# Reading a Nanobody Interface, One Mutation at a Time

L90 is a leucine on a strand of the target, a greasy side chain with charged neighbors: E85 and R89 lie close by. A binder that covers it must satisfy oil and charge within a small area. Beside it runs a loop containing D52, D54 and G58, which offers acidic side chains and exposed backbone.

The target is a Beta/Gamma crystallin from Streptomycetaceae, and the sequence shown may be one domain of it.

Target sequence: MRIRTRRLTAGLFSAALVGSALAIAPTAQAQAPAAAASCYDFAIPYTKDAGDVDLPVGRLFSTSTACADINIKPNTNRYIKVCFETQGRLDCQANYTLAYAGQWNTIATNVRDGALFVFSFRSDARSTGSWAA

The binder is a nanobody, numbered sequentially along the chain rather than by an antibody scheme.

Starting nanobody: QVQLVESGGGLVQPGGSLRLSCAASGSISRFYFVGWYRQAPGEQRESVASMLGQGITYYADSVKGRFTISRDNAKNTVALQMNSLKPEDTAVYYCHAFRLRYGEQEDYWGQGTQVTVSS

Structure prediction before any mutation:
């Protein structure tokens, strides 16, 4: 199982040689902003069935080290809040946040890694989208 | 609407065991919390054992190591196995569960079952 160890070898050509080998720096690969790209790269698709207001139902999601916040990107506008597990209880945010369709919305900020939580929707209409936390 | 009904209470000698059962009239797989509370005469109701989500458990210090909570989603039951019972465990035991609706708890309670530990 071989991992590409690095492709930077190119760096040495500087080759300054002749002509121009310029080491074209490995500019060929644009680099996304690390923080946002890292978090959303681990987004998980969801389906909340009609009739349900909680996601997930009867279970808990967990935050990861990839995101500092709890985020959701619904396919339709939704009012959403988060409930956190703390010492055997669920403590819910007091207010809903309007999450706009088609874009990432932060519902809770600065959440510790490994926190257990559930989304609570104001509407029981079916909702689909992705979440990242 | 879900109804909870406890069974399995009774009179037992110190050191004995009882198993309480709580039958739900609907699916408990949707509940975020199932648990047992108890209340002795003249005392406040206290949490004895609970399960959040599908496996995060809590036990009161006075029962740790002696009591075990379990749930069976297929049978819609919650159980409390009580071992090494002491006179201080004498109380009415209540099954409790909640689900979230619109970010608010909806709580359900059973009617209670008496446990008496006495020689």
């Amino acid at each position: 199982m071989r991992i590409r160890t690095r492709r930077l070898t190119a760096g040495l050509f500087s080759a300054a040689l002749v002509g121009s080998a310029l080491a074209i720096a490995p500019t060929a690969q644009a680099q996304a902003p690390a923080a946002a790209a890292s978090c959303y790269d681990f987004a998980i698709p969801y389906t909340k069935d009609a009739g349900d207001v909680d996601l997930p139902v009867g279970r808990l999601f967990s935050t990861s080290t990839a995101c500092a916040d709890i985020n959701i990107k619904p396919n339709t506008n939704r009012y959403i809040k988060v409930c956190f597990e703390t010492q055997g209880r669920l403590d819910c945010q007091a207010n809903y946040t309007l999450a706009y369709a088609g874009q990432w919305n932060t519902i809770a900020t600065n959440v510790r890694d490994g926190a257990l939580f559930v989304f609570s929707f104001r509407s029981d209409a079916r909702s689909t989208g992705s979440w990242a936390a | 609407q879900v109804q909870l009904v406890e069974s399995g209470g009774g009179l037992v000698q110190p050191g004995g065991s009882l198993r309480l059962s709580c039958a739900a009239s609907g699916s408990i797989s949707r509940f975020y919390f199932v648990g047992w509370y108890r209340q002795a005469p003249g005392e406040q109701r206290e949490s004895v054992a609970s399960m959040l989500g599908q496996g995060i458990t809590y036990y009161a210090d006075s029962v740790k190591g002696r009591f075990t909570i379990s749930r069976d989603n297929a049978k819609n039951t919650v159980a409390l196995q009580m071992n090494s019972l002491k006179p201080e465990d004498t109380a009415v035991y209540y099954c409790h569960a909640f689900r979230l609706r619109y970010g608010e708890q909806e709580d359900y309670w059973g009617q209670g079952t008496q446990v008496t530990v006495s020689s």

Every structure and every binding outcome here is a model's plausible estimate, not a laboratory measurement.

In the starting model, the nanobody's Y32 and L100 both rest against the target's L90, while its R30 pairs with the target's D52. Each variant below is compared with the parent sequence, the best design so far. A mutation is carried forward only if it is predicted to improve on that parent.

## 1. Y32F

Y32 sits in CDR1. Its ring lies against the target's D54, V57, G58, L90 and V118, and its side chain hydrogen-bonds to the backbone of P56 and G58. The mutation to phenylalanine keeps the ring and removes the hydroxyl.

The predicted affinity of the Y32F variant, set against the parent sequence, comes out behind, so Y32 stays. F32 still touches D54, G58, L90 and V118, but the hydrogen bonds and the V57 contact are gone. The likely reason is the missing hydroxyl, since phenylalanine cannot replace those polar contacts.

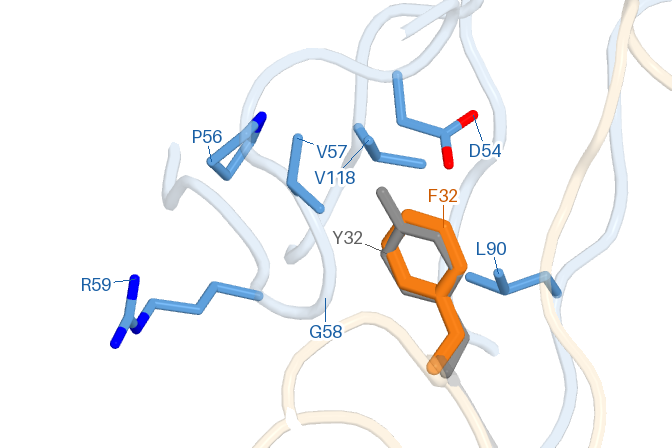
Close-up of Y32F, with the old side chain in gray, the new one in orange and target residues, including P56, G58 and L90, in blue. The close-ups each come from a single predicted structure, whose polar contacts are dashed; some don't hold up in repeat predictions, and the text doesn't count them.

## 2. L52Y

L52, in CDR2, lies against the target's E85, G88 and L90. Tyrosine is larger, aromatic and partly polar.

L52Y leaves the nanobody's predicted hold on the target much looser than the parent sequence does, and L52 is kept. The model does not settle on a trustworthy arrangement for this variant, so there are no new contacts to interpret. A plausible reading is that tyrosine is too bulky for a place that leucine fills.

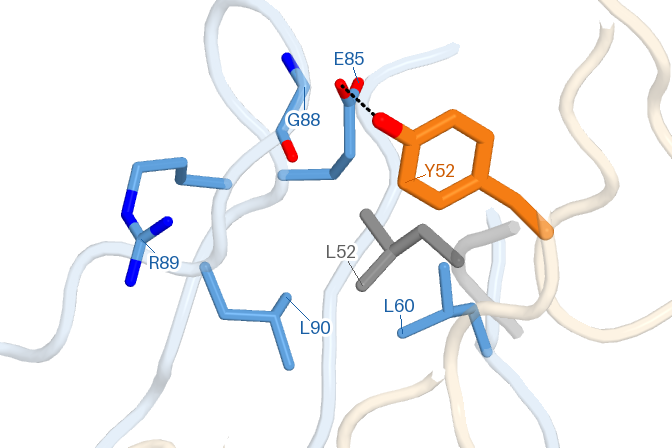
Close-up of L52Y, with target residues E85, G88 and L90 among those drawn.

## 3. Q105P

Q105 is in CDR3, at the edge of the interface, with only a glancing contact to the target's L90. Proline removes the polar side chain and stiffens the backbone.

On the matter of Q105P, binding is predicted to improve, and the mutation joins the parent sequence. P105 itself makes no lasting contact with the target. Elsewhere, the nanobody's F33 now reaches E85, R89 and L90, while Y32 and Q54 lose hydrogen bonds to the backbone of G58 and L52 leaves E85. These mixed changes do not explain the gain; a stiffer CDR3 is one possibility.

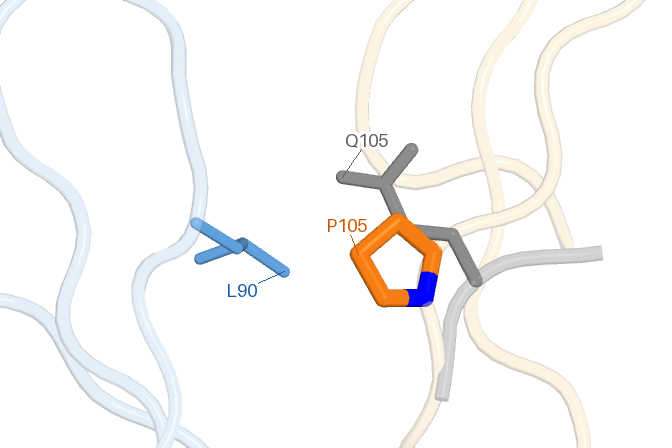
Close-up of Q105P beside the target's L90.

## 4. L52I

Position 52 returns, now in the new parent, where L52 rests against the target's L60. Isoleucine is as greasy as leucine and about the same size, but it branches closer to the backbone.

The L52I variant is predicted to have weaker affinity than the parent sequence, so leucine remains. I52 touches E85 instead of L60, and the neighboring Q54 loses its hydrogen bond to the backbone of L60. With greasiness and size nearly unchanged, the shape of the side chain is the likelier cause.

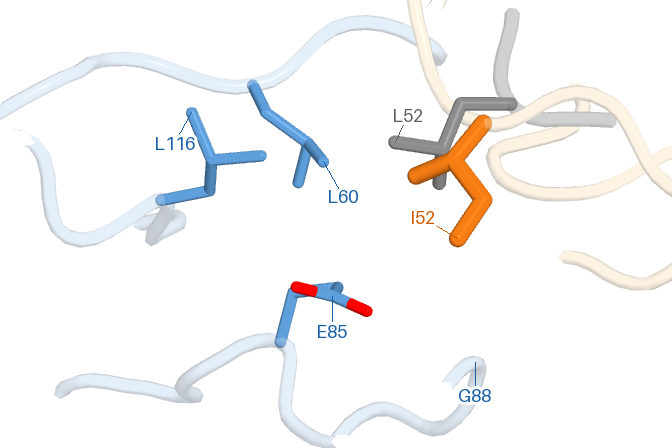
Close-up of L52I, with target residues L60, E85, G88 and L116 drawn.

## 5. F98G

F98, in CDR3, lays its ring against the target's L90. Glycine removes the side chain altogether.

F98G leaves the predicted hold on the target about as it was, and F98 stays in the parent. G98 has no lasting contact, but the nanobody's P105 now meets L90 and L52 meets E85. Q54 also trades its hydrogen bond to the backbone of L60 for one to the backbone of G58. The new contacts may make up for the lost ring.

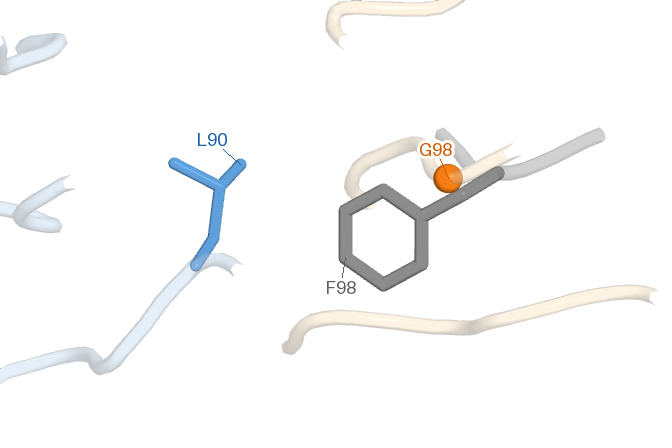
Close-up of F98G beside the target's L90.

## 6. Y102F

Y102, also in CDR3, leans on the target's V53. Phenylalanine differs only by lacking the hydroxyl.

On the matter of Y102F, binding is predicted to be essentially unaffected, and the parent sequence does not change. F102 keeps the same contact with V53. The hydroxyl has no modeled contact with the target here, so its removal probably costs little, unlike at position 32.

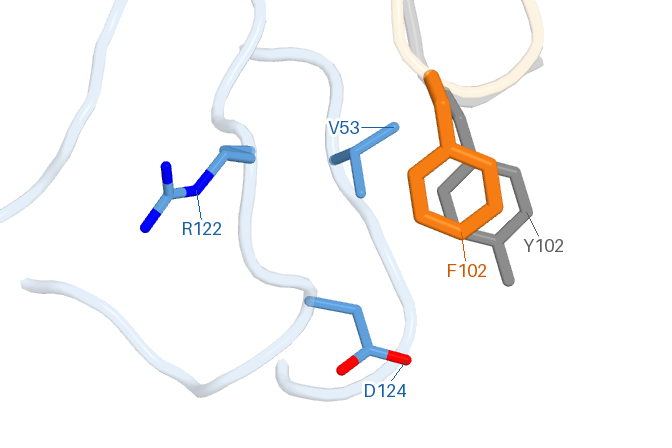
Close-up of Y102F, with target residues V53, R122 and D124 drawn.

## 7. Q54M

Q54, in CDR2, lies along the target's R59, and its side chain hydrogen-bonds to the backbone of L60. Methionine is similar in length but cannot offer the same polar group.

The affinity of the Q54M variant is predicted to fall far behind that of the parent sequence, so Q54 is retained. M54 has no lasting contact with the target. Y32 also loses V57, although the backbone of Y102 gains a hydrogen bond to Y96. Loss of the amide's polarity is the likely problem.

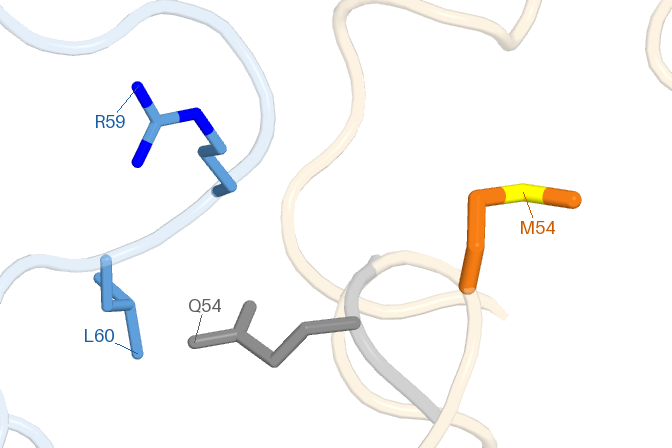
Close-up of Q54M, with target residues R59 and L60 drawn.

## 8. R30Q

R30, in CDR1, forms a salt bridge with the target's D52 and lies against V57. Glutamine stays polar but carries no charge.

R30Q is predicted to leave the nanobody's hold on the target looser than in the parent sequence, which keeps its arginine. Q30 only grazes V57 and G58. The probable cause is the lost positive charge opposite an acidic residue.

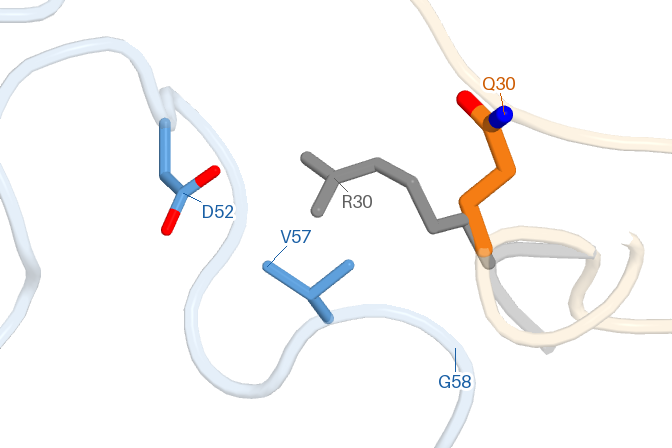
Close-up of R30Q, with target residues D52, V57 and G58 drawn.

## 9. L100F

L100, in CDR3, sits against the target's D54, C83 and L90. Phenylalanine is also greasy, but it is larger and has a rigid ring.

On the matter of L100F, binding is predicted to suffer, and L100 remains. F100 keeps C83 and L90 and adds C92, but lets go of D54. The ring may simply be too bulky here.

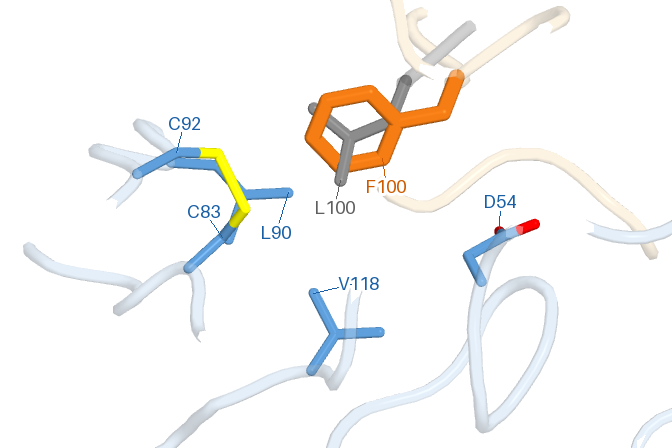
Close-up of L100F, with target residues D54, C83, L90, C92 and V118 drawn.

## 10. R30L

Back at position 30, the same arginine with its D52 salt bridge and V57 contact gives way to leucine, which is neither charged nor polar.

The affinity of the R30L variant, set against the parent sequence, is predicted to come out far behind, so R30 stays. Like Q30, L30 only brushes V57 and G58. The larger predicted loss than with glutamine suggests that polarity helps here as well as charge.

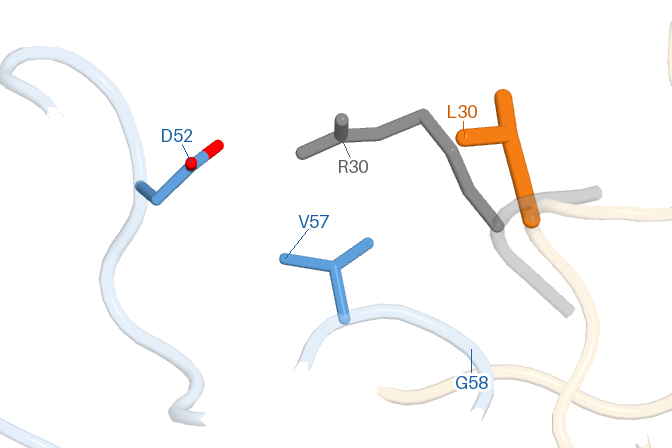
Close-up of R30L, with target residues D52, V57 and G58 drawn.

## 11. L100I

L100 again starts against the target's D54, C83 and L90. Isoleucine keeps its size and greasiness but moves the branch nearer the backbone.

L100I is predicted to leave the hold on the target much looser than the parent sequence does, and leucine is kept. I100 touches the same residues as before, so the contacts do not account for the loss. A poorer fit of the branched shape is a tentative explanation.

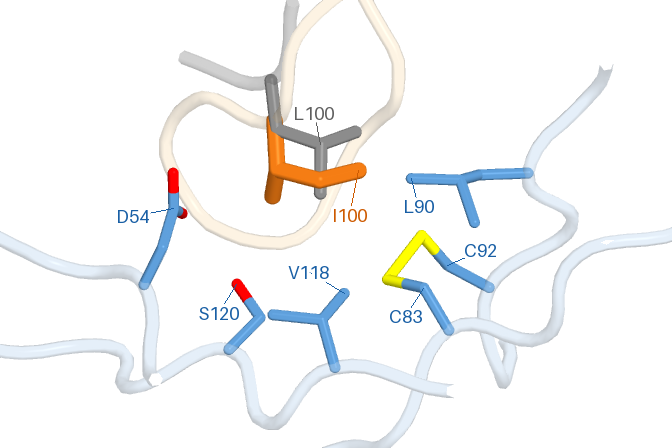
Close-up of L100I, with target residues D54, C83 and L90 among those drawn.

## 12. Q54W

Q54 still lies along the target's R59 and hydrogen-bonds to the backbone of L60. Tryptophan brings a large aromatic surface.

On the matter of Q54W, binding is predicted to suffer badly, and the parent sequence keeps Q54. W54 holds on to R59 but loses the hydrogen bond to L60. As with methionine, the missing amide is the likely culprit.

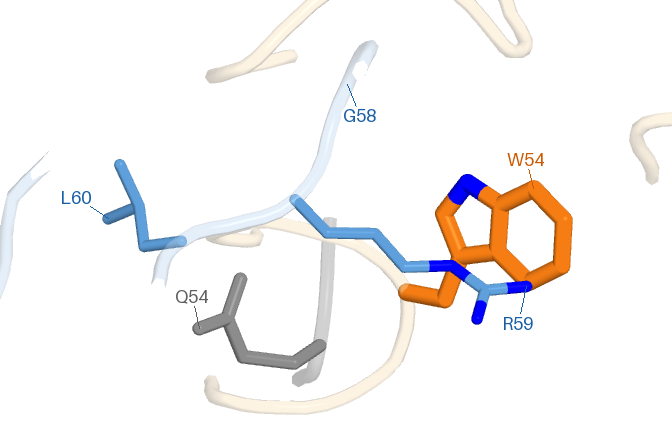
Close-up of Q54W, with target residues G58, R59 and L60 drawn.

## 13. L100M

At position 100, methionine now replaces the leucine that meets the target's D54, C83 and L90. It is greasy, flexible and unbranched.

The predicted affinity of the L100M variant is about even with that of the parent sequence, which stays as it is. M100 keeps only L90. Its flexibility may let it settle where a ring or a branch near the backbone does not.

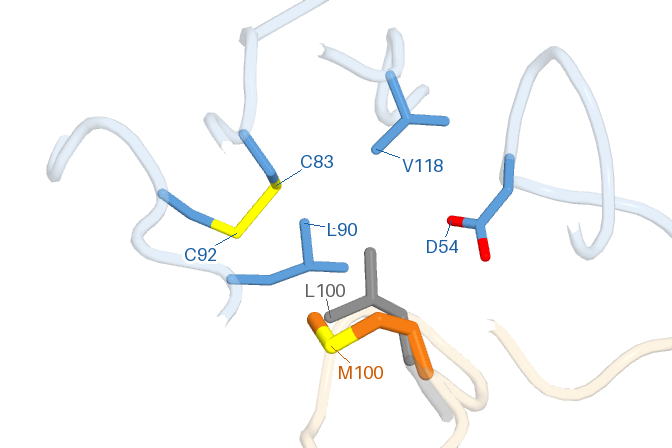
Close-up of L100M, with target residues D54, C83, L90, C92 and V118 drawn.

## 14. G53Y

G53, in CDR2, has no side chain and only skims the target's G58 and R59. Tyrosine adds a ring and a hydroxyl.

G53Y is predicted to leave the nanobody's hold on the target looser than in the parent sequence, so glycine stays. Yet Y53 lies against R59 and hydrogen-bonds to it. The added contacts do not explain the loss; the cost of fitting a large side chain where there was none might.

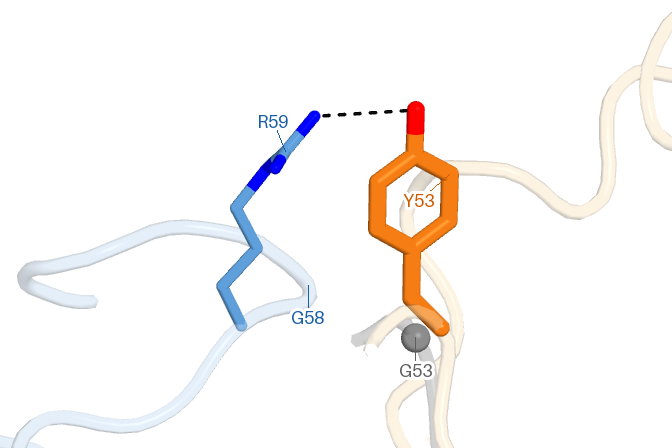
Close-up of G53Y, with target residues G58 and R59 drawn.

## 15. F31E

F31, in CDR1, makes slight contact with the target's G58. Glutamate replaces its ring with a negative charge.

On the matter of F31E, binding is predicted to suffer severely, and F31 is kept. The whole nanobody shifts in the model. E31 only grazes V57, R30 loses its salt bridge with D52, and Y32 loses its contacts with D54. New contacts form from R30 to the backbone of V57, from F33 to L60 and from S47 to the backbone of Q87. An added negative charge near the acidic D52 and D54 is a likely source of trouble.

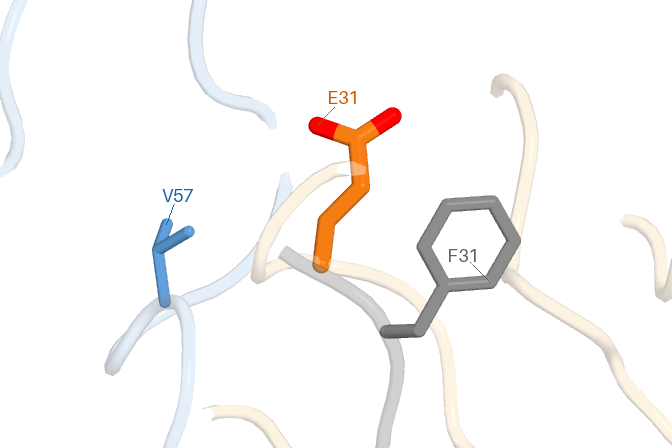
Close-up of F31E beside the target's V57.

## 16. F98L

F98 once more rests on the target's L90. Leucine is smaller than phenylalanine but still greasy.

The predicted affinity of the F98L variant, set against the parent sequence, comes out far ahead, and the mutation is carried forward with Q105P. L98 keeps L90, P105 now meets L90 and C92, and Y32 gains a hydrogen bond to the backbone of G58 while moving off D54. Leucine may be small enough to admit P105 yet large enough to keep its own contact, which glycine could not.

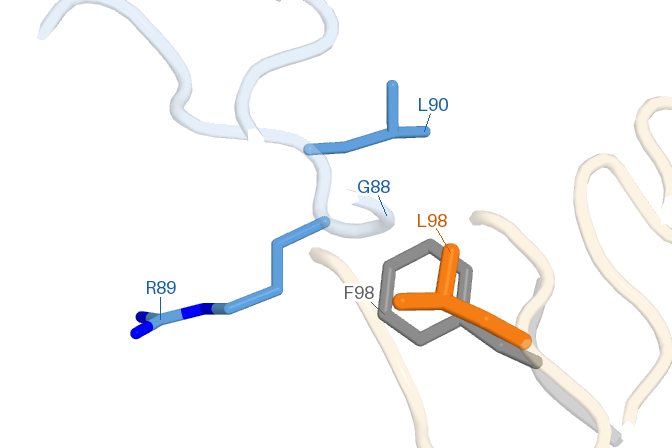
Close-up of F98L, with target residues G88, R89 and L90 drawn.

## 17. F33V

F33, in CDR1, spreads over the target's E85, G88, R89 and L90. Valine is much smaller and has no ring.

F33V is predicted to leave the hold on the target tighter than in the parent sequence, and it too is carried forward. V33 touches only G88, but L52 now reaches E85, and Y58 reaches E85 and Q87. The smaller side chain probably makes room for these neighbors.

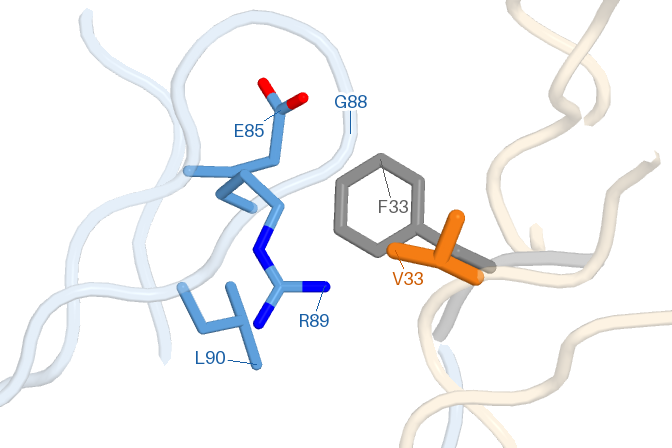
Close-up of F33V, with target residues E85, G88, R89 and L90 drawn.

## 18. Y32W

Y32 now touches the target's V57, G58, R59, L60, L90 and V118, with side-chain hydrogen bonds to the backbone of P56 and G58. Tryptophan is larger but still aromatic, and it can also form hydrogen bonds.

On the matter of Y32W, binding is predicted to be much the same, so the parent sequence keeps Y32. W32 retains those surface contacts, adds D54, and hydrogen-bonds to the backbone of P56 and R59. Keeping both an aromatic surface and a polar group probably preserves the balance.

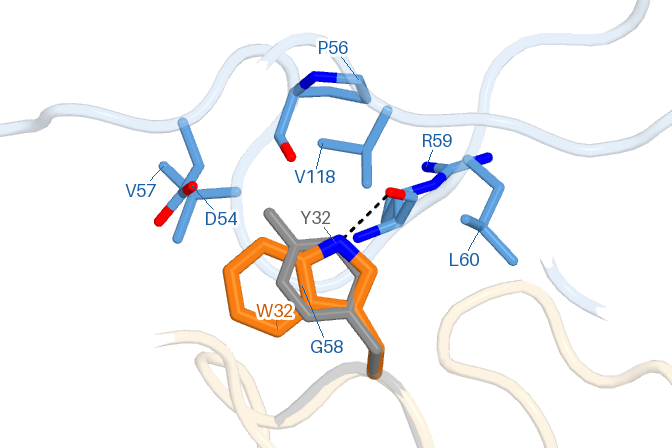
Close-up of Y32W, with target residues D54, P56, V57, G58, R59, L60 and V118 drawn.

## The final design

The best design overall is Q105P/F98L/F33V, which is predicted to bind far better than the starting nanobody.

Final nanobody: QVQLVESGGGLVQPGGSLRLSCAASGSISRFYVVGWYRQAPGEQRESVASMLGQGITYYADSVKGRFTISRDNAKNTVALQMNSLKPEDTAVYYCHALRLRYGEPEDYWGQGTQVTVSS

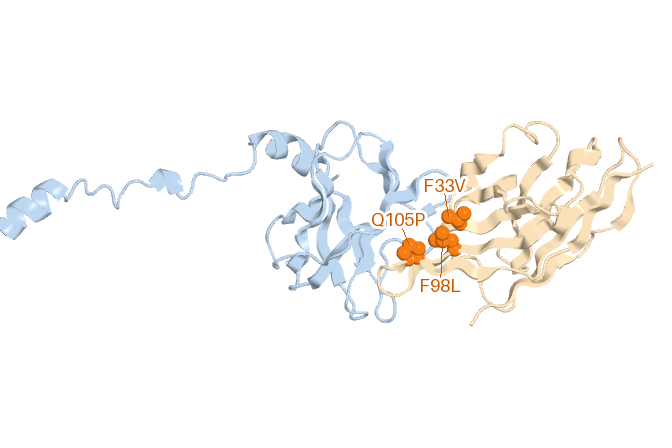
The whole final complex, with the target in pale blue, the nanobody in pale orange and the side chains that differ from the start as orange spheres.

## What this target wants from a binder

The predictions favor a binder that matches the target's acidic loop with positive charge and its L90 strand with compact, greasy side chains. At position 30, arginine answers D52, and both uncharged replacements are expected to weaken binding. At position 32, an aromatic ring that can also hydrogen-bond suits the loop backbone: tyrosine and tryptophan come out alike, phenylalanine worse. Position 54 favors glutamine, whose side chain reaches the backbone of L60.

Around L90, shape matters as much as greasiness. Position 52 favors leucine over isoleucine or tyrosine. Position 100 accepts leucine or methionine, but not phenylalanine or isoleucine. Position 98 favors leucine, with phenylalanine and glycine both predicted to be weaker, and position 33 favors valine over phenylalanine. Proline at 105 helps, though its contacts do not show why. Position 102 needs its ring more clearly than its hydroxyl, although no variant without a ring was modeled.

What to avoid is a negative charge at position 31, bulk at position 53, and any exchange at 54 that gives up the amide. The final model also shows salt bridges from the nanobody's E104 to K81 and from its D107 to R89. No mutation probes either one, so their importance remains open.